Interviewer: The target is a winged helix-turn-helix transcriptional regulator from Halobacteria.

Target sequence: MNDGPEVAALAAVLEDDCARTILVATREDALSVSELADACGVSEPTVYRRLETLRERDLIEERTRFDADGHHHGVFTASVERVAFRIAADGVDVEIARRSSMADRFTDIVEGL

Starting antibody Fv: VH: EVQLLESGGDLIQPGGSLRLSCAASGVTISTYSYSWVRQAPGKGLEWVSIIYTEGQTFYADSVKGRFTISRDNSKNTLYLQMHSLRAEDTAVYYCARPQTLYIMDVWGKGTTVTVSS VL: DIVMTQSPSFLSASVGDRVTITCRASQGVDMYLAWYQQKPGKAPKLLIQAASVLASGVPSRFSGSGSGTEFTLTISSLQPEDFATYYCQQSGKLPWTFGQGTKVEIK

Predicted complex (target, then binder):
């Protein structure tokens, strides 16, 4: 019961088709907002709002890609591998298994020295 | 709630050095990019520097070679090391957190650097 | 560098008026455009992100529109607390650049 609002928030995120499409599409690839808009069949501002929700829950991470003209844009990769809901005696629990990003793995190695 | 708090602004002579700090709370600093933005008295906003999540750094031409942005993950703190300060570096310095599309949603209160002889 | 030009630089209006500020980029910036409000002695506050997305906690009288090179911030009914300077900023290409600002004064 103490995790009720958190459980409800994660369930609401995963109920959304666009959010699920984003997580699946970014499992193996780093995609831009425009690429995700194409994948979801929605507008870029709609993708932006979904990315904010996912990022707030640490389910996705942003990296930077620079193009040949010196422009930069964010690309996104899913940082979640598994979300598990468990029915317990005192309520519903949620467990999130996350993936280490390459940037986080590199940073951990450097800081560990 | 994410908060950023700058410190280290001072009055300093031209040619001097100064290090600004930005303490972050409510967030792990290594999970986001961070930026410095400055504002000279009575003037507009000027981007100064960014450190990306991956550790890459970039600088405005006006400060390149003189300023170094860095972070200390163990202290959850962002730094701006300034050398060879000039009168035109006089400004309020803000740290800010870029988020999606590098739009800065969280700003510190600012710290004032005055470079005067 | 991408030059951001705001119009007007100064605006005087009455409470209740509809206020429109425009921002033009010298090159396309896609949706990498933010609007900030700044009051004297304070840090900038994010109003509009991604050209048209209202930031959390910002009153609905604020709205943003545009894409590419031309962007608009609209205040549908100006309130006394809206006395401030407003900045647009592009984040699509380094160096990030701000418009020169629009100071809004209430008559």
């Amino acid at each position: 019961m103490n995790d009720g609002p958190e459980v409800a928030a994660l369930a609401a995120v995963l109920e959304d088709d666009c959010a699920r499409t984003i997580l699946v599409a970014t499992r193996e690839d780093a995609l831009s907002v425009s690429e995700l808009a194409d994948a979801c069949g929605v507008s870029e501002p709609t993708v932006y709002r979904r990315l904010e929700t996912l990022r707030e829950r640490d389910l996705i991470e942003e990296r930077t890609r620079f193009d040949a003209d010196g422009h930069h844009h964010g690309v996104f990769t899913a940082s979640v591998e598994r979300v598990a809901f468990r029915i317990a005696a005192d309520g519903v629990d949620v467990e999130i298994a996350r993936r280490s990003s390459m940037a986080d793995r590199f940073t951990d190695i450097v800081e560990g020295l | 709630e994410v908060q950023l708090l700058e410190s280290g602004g001072d009055l300093i002579q031209p040619g001097g050095s100064l290090r600004l700090s930005c303490a972050a709370s409510g967030v792990t600093i290594s999970t986001y990019s961070y930026s410095w933005v400055r504002q000279a008295p009575g003037k507009g906003l000027e981007w100064v520097s960014i450190i990306y999540t991956e550790g890459q750094t970039f600088y405005a031409d006006s400060v390149k070679g003189r300023f170094t942005i860095s972070r200390d993950n163990s202290k959850n703190t962002l730094y701006l090391q300034m050398h060879s300060l000039r009168a035109e570096d006089t400004a309020v310095y803000y740290c800010a957190r870029p988020q999606t599309l590098y739009i800065m949603d969280v700003w510190g209160k600012g710290t004032t650097v005055t470079v005067s002889s | 560098d991408i030059v951001m030009t705001q119009s007007p630089s100064f605006l005087s209006a009455s409470v209740g008026d509809r206020v429109t500020i425009t921002c033009r980029a010298s090159q396309g910036v896609d949706m990498y455009l933010a609007w900030y409000q700044q009051k004297p002695g304070k840090a900038p506050k994010l109003l509009i992100q991604a050209a048209s997305v209202l930031a959390s906690g910002v009153p609905s009288r604020f709205s943003g529109s545009g894409s590419g090179t031309e962007f608009t911030l609209t205040i549908s009914s100006l309130q006394p607390e809206d006395f401030a300077t407003y900045y647009c900023q592009q984040s699509g290409k380094l160096p990030w650049t701000f418009g020169q600002g629009t100071k809004v004064e209430i008559k």

Designer: Every structure and change in binding here is a prediction, not a measurement.

Interviewer: Numbering each chain sequentially, the first candidate is VH I103D. What happens?

Designer: It is expected to hurt. The isoleucine, in CDR-H3, only grazes target Y48, and with aspartate the complex cannot be modelled reliably. A charge may suit this spot poorly, but so faint a contact explains little.

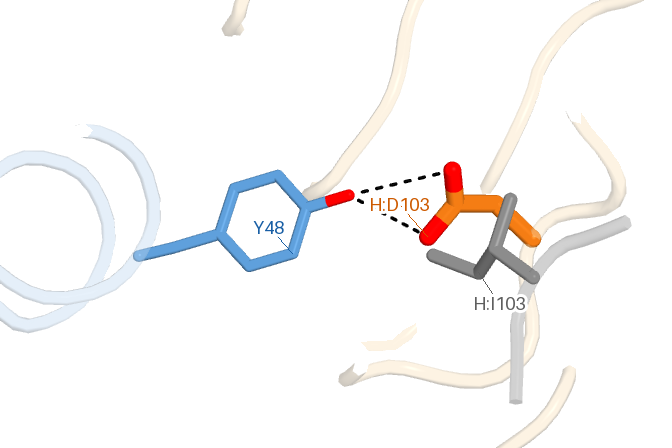
VH I103D near target Y48, with the old side chain gray, the new one orange and target residues blue. These views use one predicted model apiece and draw its polar contacts as dashes; a bond that most other predictions lack is treated as absent in the text.

Interviewer: What about VL K93Q, in CDR-L3?

Designer: Predicted binding hardly changes. Both side chains rest against target H71. Glutamine adds a hydrogen bond to it, and VH Q99 gains one to target Y48, with no evident benefit. The starting design stays.

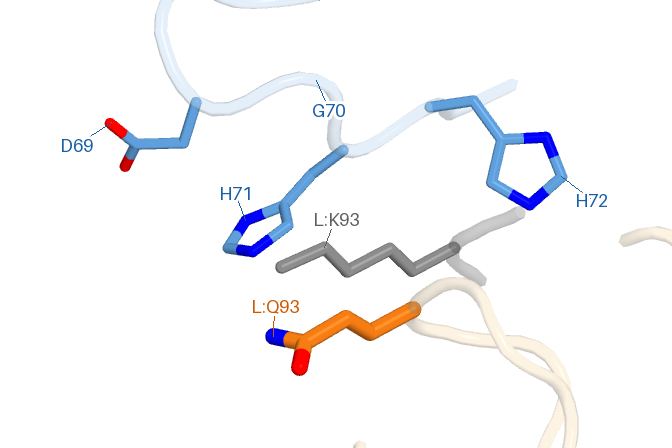
VL K93Q beside target D69, G70, H71 and H72.

Interviewer: And VH Y32W + VL G28N?

Designer: The pair is expected to make little difference and is not kept. In CDR-H1, tryptophan lies against target R55 as tyrosine does, while the asparagine in CDR-L1 merely brushes target H71. Target E52 trades a hydrogen bond with VH T100 for one with VL Q49.

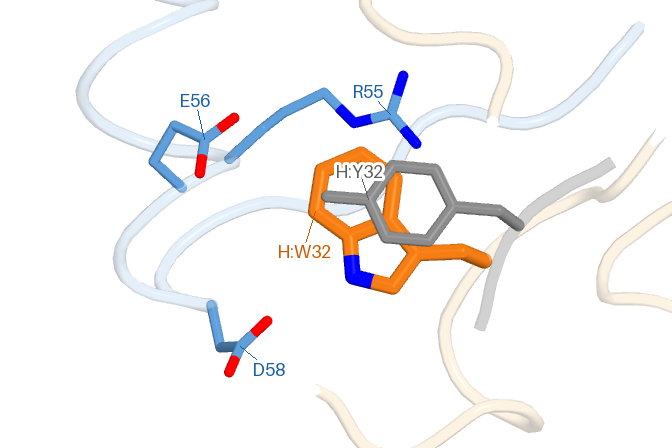
VH Y32W with target R55, E56 and D58.

Interviewer: How does VL S52K fare?

Designer: This swap is expected to hurt. The serine, in CDR-L2, sits just within reach of target P45, and the lysine version has no dependable placement on the target. The contacts don't reveal why.

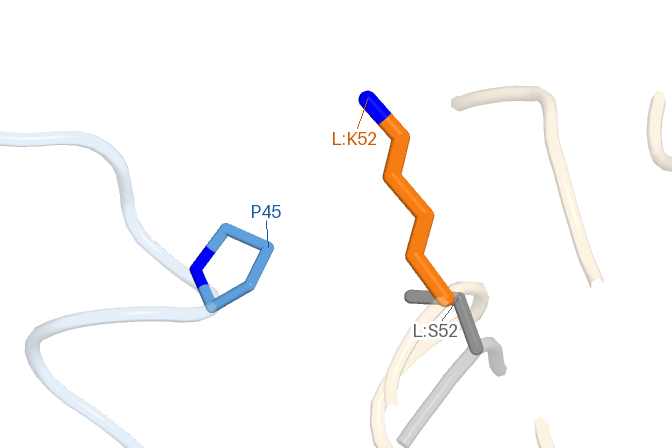
VL S52K near target P45.

Interviewer: What does VH Y52G do?

Designer: We expect it to hurt. This CDR-H2 tyrosine nestles against target T64, F66 and H72 and hydrogen-bonds to the histidine. With glycine, the binding arrangement becomes uncertain, probably because no side chain remains to cover that patch.

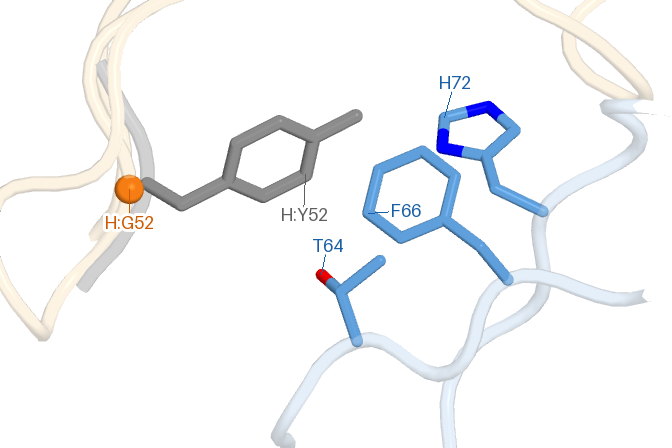
VH Y52G, laid onto the earlier design's pose, with target T64, F66 and H72.

Interviewer: How about VH Q56R + VH T100I?

Designer: Together they are expected to help greatly, giving the best design so far. In CDR-H3, threonine touches target Y48 and hydrogen-bonds to target E52. Isoleucine gives up that bond but fits against target Y48, L51, E52, R55 and F76, while its backbone bonds to Y48. That largely nonpolar surface plausibly suits a bigger hydrophobic side chain.

In CDR-H2, glutamine only skims target F66, whereas arginine hydrogen-bonds to the backbone of target T64, a bond that VH E54 loses. Since the swaps arrive together, neither can claim the gain alone.

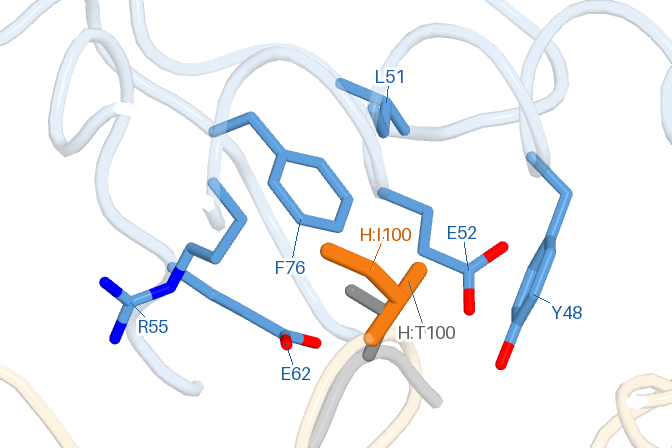
VH T100I among target Y48, L51, E52, R55 and F76.

Interviewer: From there, VH E54K + VH R56V?

Designer: The predicted result is about even, so neither is kept. The glutamate has little contact with target R63 and T64, and lysine puts a positive charge near R63. Valine loses the arginine's bond to the target backbone. Both new residues touch target L113, which may offset those costs.

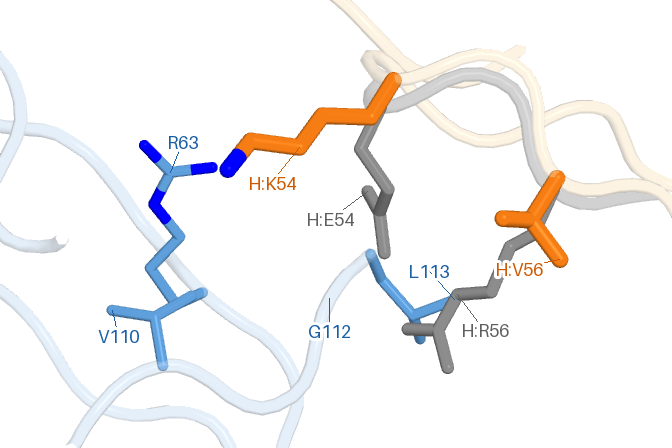
VH E54K + VH R56V, with the old binder laid onto the new pose, near target R63 and L113.

Interviewer: And VH Q99K, in CDR-H3?

Designer: That is expected to hurt. Glutamine leans on target R55, while lysine forms a salt bridge with target E52. However, VH Y32, I100 and Y102 each lose a hydrogen bond to the target, so the bridge seems to come at the expense of the surrounding fit.

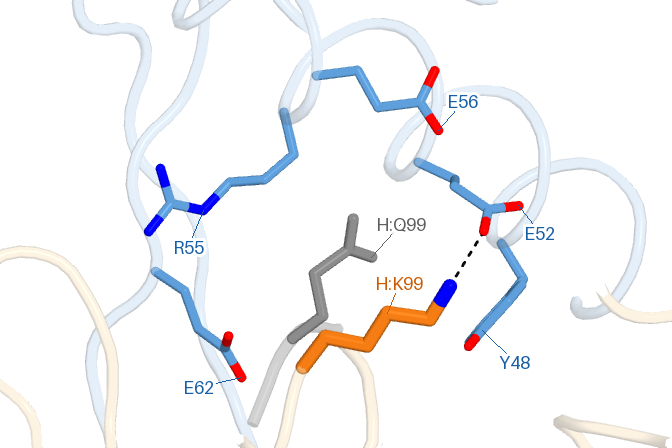
VH Q99K with target Y48, E52 and R55.

Interviewer: What comes of VH Y32K?

Designer: It is expected to hurt. Tyrosine lies against target R55 and hydrogen-bonds to its backbone. Lysine makes a salt bridge with target D58 but brings its positive charge close to R55, and VH T31 loses its bond to that arginine. Repulsion and the missing ring are likely costs.

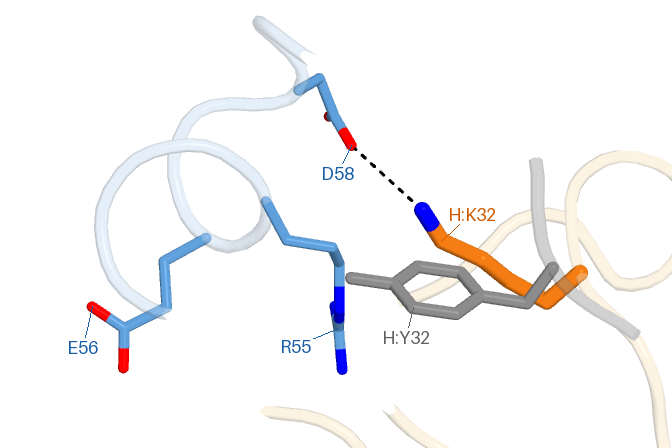
VH Y32K near target R55, E56 and D58.

Interviewer: What about VH Y52F + VL V53I?

Designer: This candidate is expected to help and becomes the best design so far. Phenylalanine keeps the contacts with target T64 and F66 but lacks the hydroxyl that bonds to target H72. In CDR-L2, valine touches target P45, Y48 and R49, and isoleucine touches P45 and Y48. The larger side chain may fit those rings more snugly, but the contacts neither explain the gain nor separate the swaps.

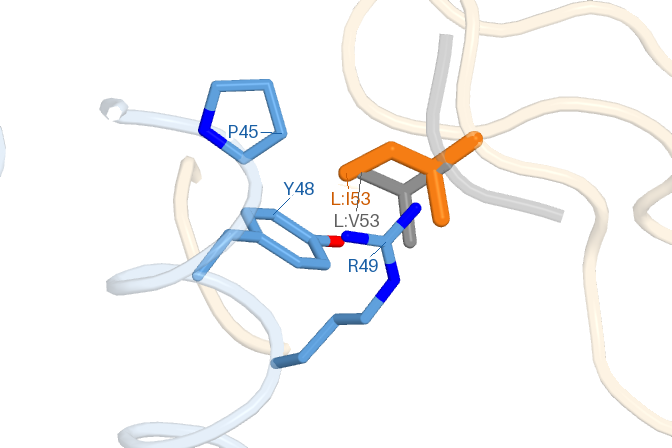
VL V53I beside target P45, Y48 and R49.

Interviewer: On that background, VH E54Q?

Designer: We expect this swap to help, and it is carried forward. Glutamate makes only glancing contact with target R63 and T64. Glutamine settles against both and hydrogen-bonds to the T64 backbone, while neighboring VH T53 gains a bond to the backbone of target E62. A neutral amide can both donate and accept hydrogen bonds, which may suit this strand better.

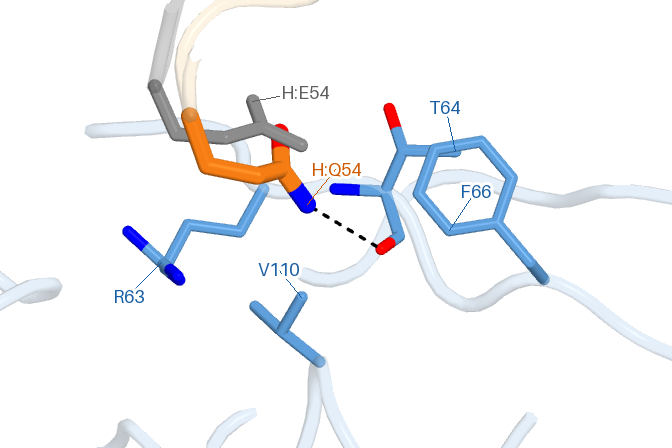
VH E54Q with target R63, T64 and F66.

Interviewer: How does VH Y32R do?

Designer: It is expected to hurt badly. Arginine touches target R55, as tyrosine does, but sets like charges side by side, and VH T31 and T53 lose hydrogen bonds to the target. Taken with the lysine and tryptophan candidates, this suggests that R55 prefers an aromatic neighbor to a positive one.

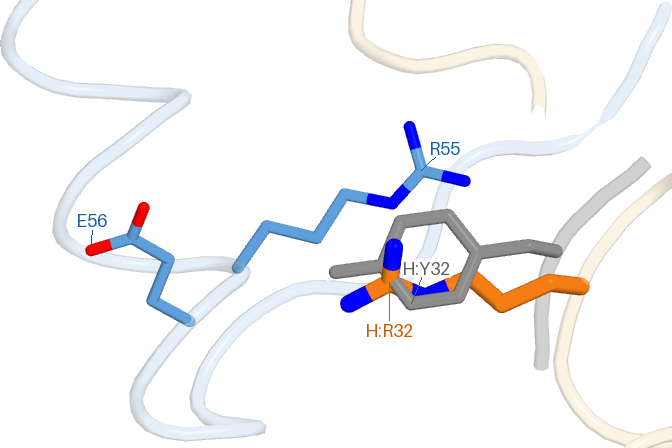
VH Y32R near target R55 and E56.

Interviewer: And VH Y102W?

Designer: This is expected to hurt a great deal. The CDR-H3 tyrosine contacts target E62, T64, H72, H73 and G74, and hydrogen-bonds to T64. Tryptophan keeps those contacts and reaches target R63, but drops the bond. VH Q54 also loses its hold on target R63 and T64, so the bulkier ring probably disturbs the fit along the strand.

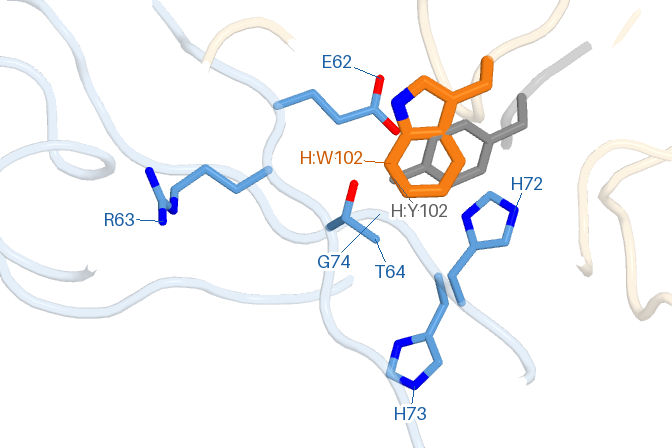
VH Y102W among target E62, R63, T64, H72, H73 and G74.

Interviewer: What happens with VH I100V + VL S91G?

Designer: The combination is expected to hurt severely, and no trustworthy model of the complex emerges. The isoleucine sits against target Y48, L51, E52 and F76, a site that the shorter valine may underfill. The CDR-L3 serine bonds to target H72 through its backbone, which glycine could make too flexible. Either swap, or both, could be responsible.

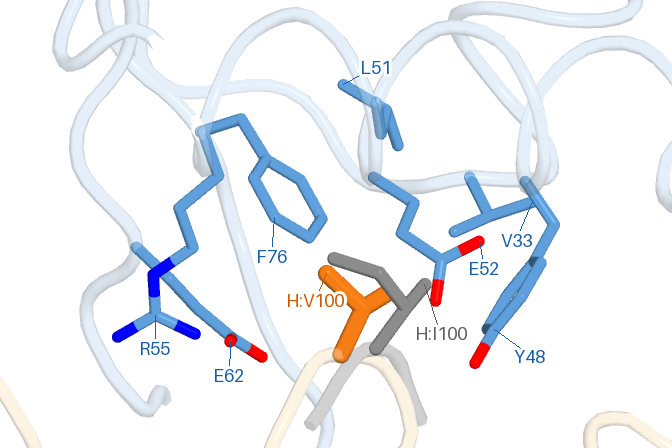
VH I100V with target Y48, L51, E52 and F76.

Interviewer: How about VH T53N?

Designer: Expect it to hurt. Threonine and asparagine both hydrogen-bond to the backbone of target E62. Elsewhere, VH Q54 gains a bond to target T64 and VH Q99 loses one to target R55. That exchange doesn't clearly account for the decline.

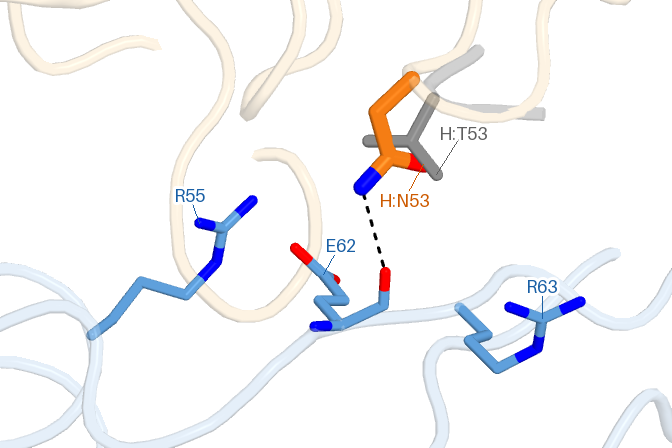
VH T53N near target R55, E62 and R63.

Interviewer: And VH F52Y?

Designer: Restoring tyrosine is expected to help, and the swap is kept. Both rings contact target T64 and F66, but tyrosine also reaches target H72. VH Q54 gains contact with F66 and VH F58 with H72, although VH Y102 loses some packing. This hints that VL V53I drove the earlier paired gain, though VH position 54 has changed since then.

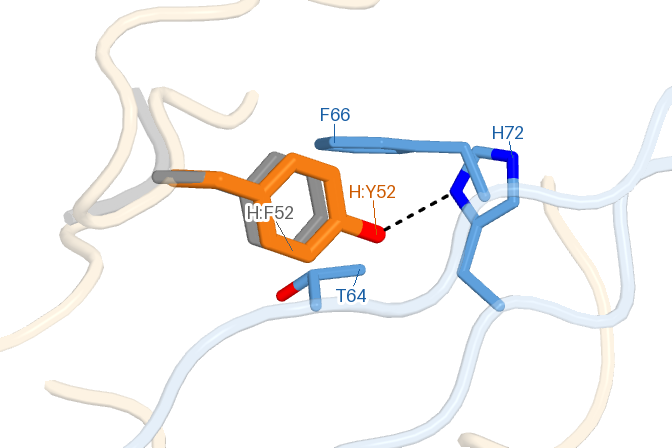
VH F52Y beside target T64, F66 and H72.

Interviewer: Which design is best overall?

Designer: That last candidate, which carries VH E54Q + VH Q56R + VH T100I + VL V53I. It is predicted to bind far better than the starting design, with a confidently modelled interface.

Final sequence: VH: EVQLLESGGDLIQPGGSLRLSCAASGVTISTYSYSWVRQAPGKGLEWVSIIYTQGRTFYADSVKGRFTISRDNSKNTLYLQMHSLRAEDTAVYYCARPQILYIMDVWGKGTTVTVSS VL: DIVMTQSPSFLSASVGDRVTITCRASQGVDMYLAWYQQKPGKAPKLLIQAASILASGVPSRFSGSGSGTEFTLTISSLQPEDFATYYCQQSGKLPWTFGQGTKVEIK

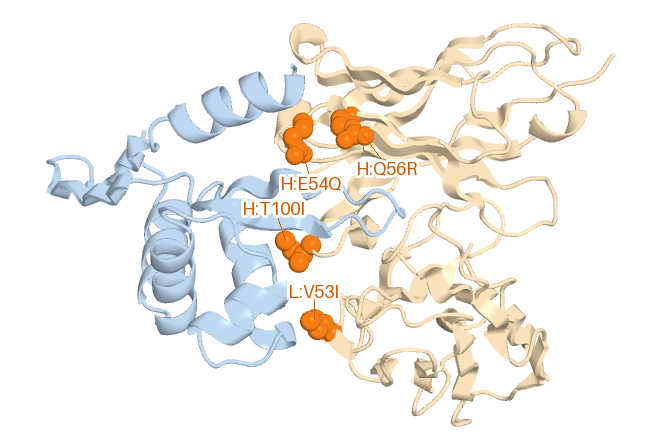
The whole final complex, with the target pale blue, the binder pale orange and side chains that differ from the start as orange spheres.

Interviewer: So what does this target want from a binder?

Designer: On its helical face, the predictions favor hydrophobic side chains: isoleucine at VH 100 against target Y48, L51 and F76, and isoleucine at VL 53 beside target P45 and Y48. Both entered in paired swaps, as did VH R56, so their individual worth is less certain. Beside target R55, an aromatic ring at VH 32 and glutamine at VH 99 are preferred.

Along the target's strand and loop, the predictions favor tyrosine at VH 52 against target T64, F66 and H72, and tyrosine at VH 102, bonding to T64. Threonine at VH 53 and glutamine at VH 54 supply neutral hydrogen bonds to the strand's backbone.

They argue against positive charge at VH 32, VH 99 or VL 52, aspartate at VH 103, removing the VH 52 ring, enlarging the VH 102 ring, and trimming VH 100 and VL 91 together. A new salt bridge appears not to pay when it unsettles the contacts around it.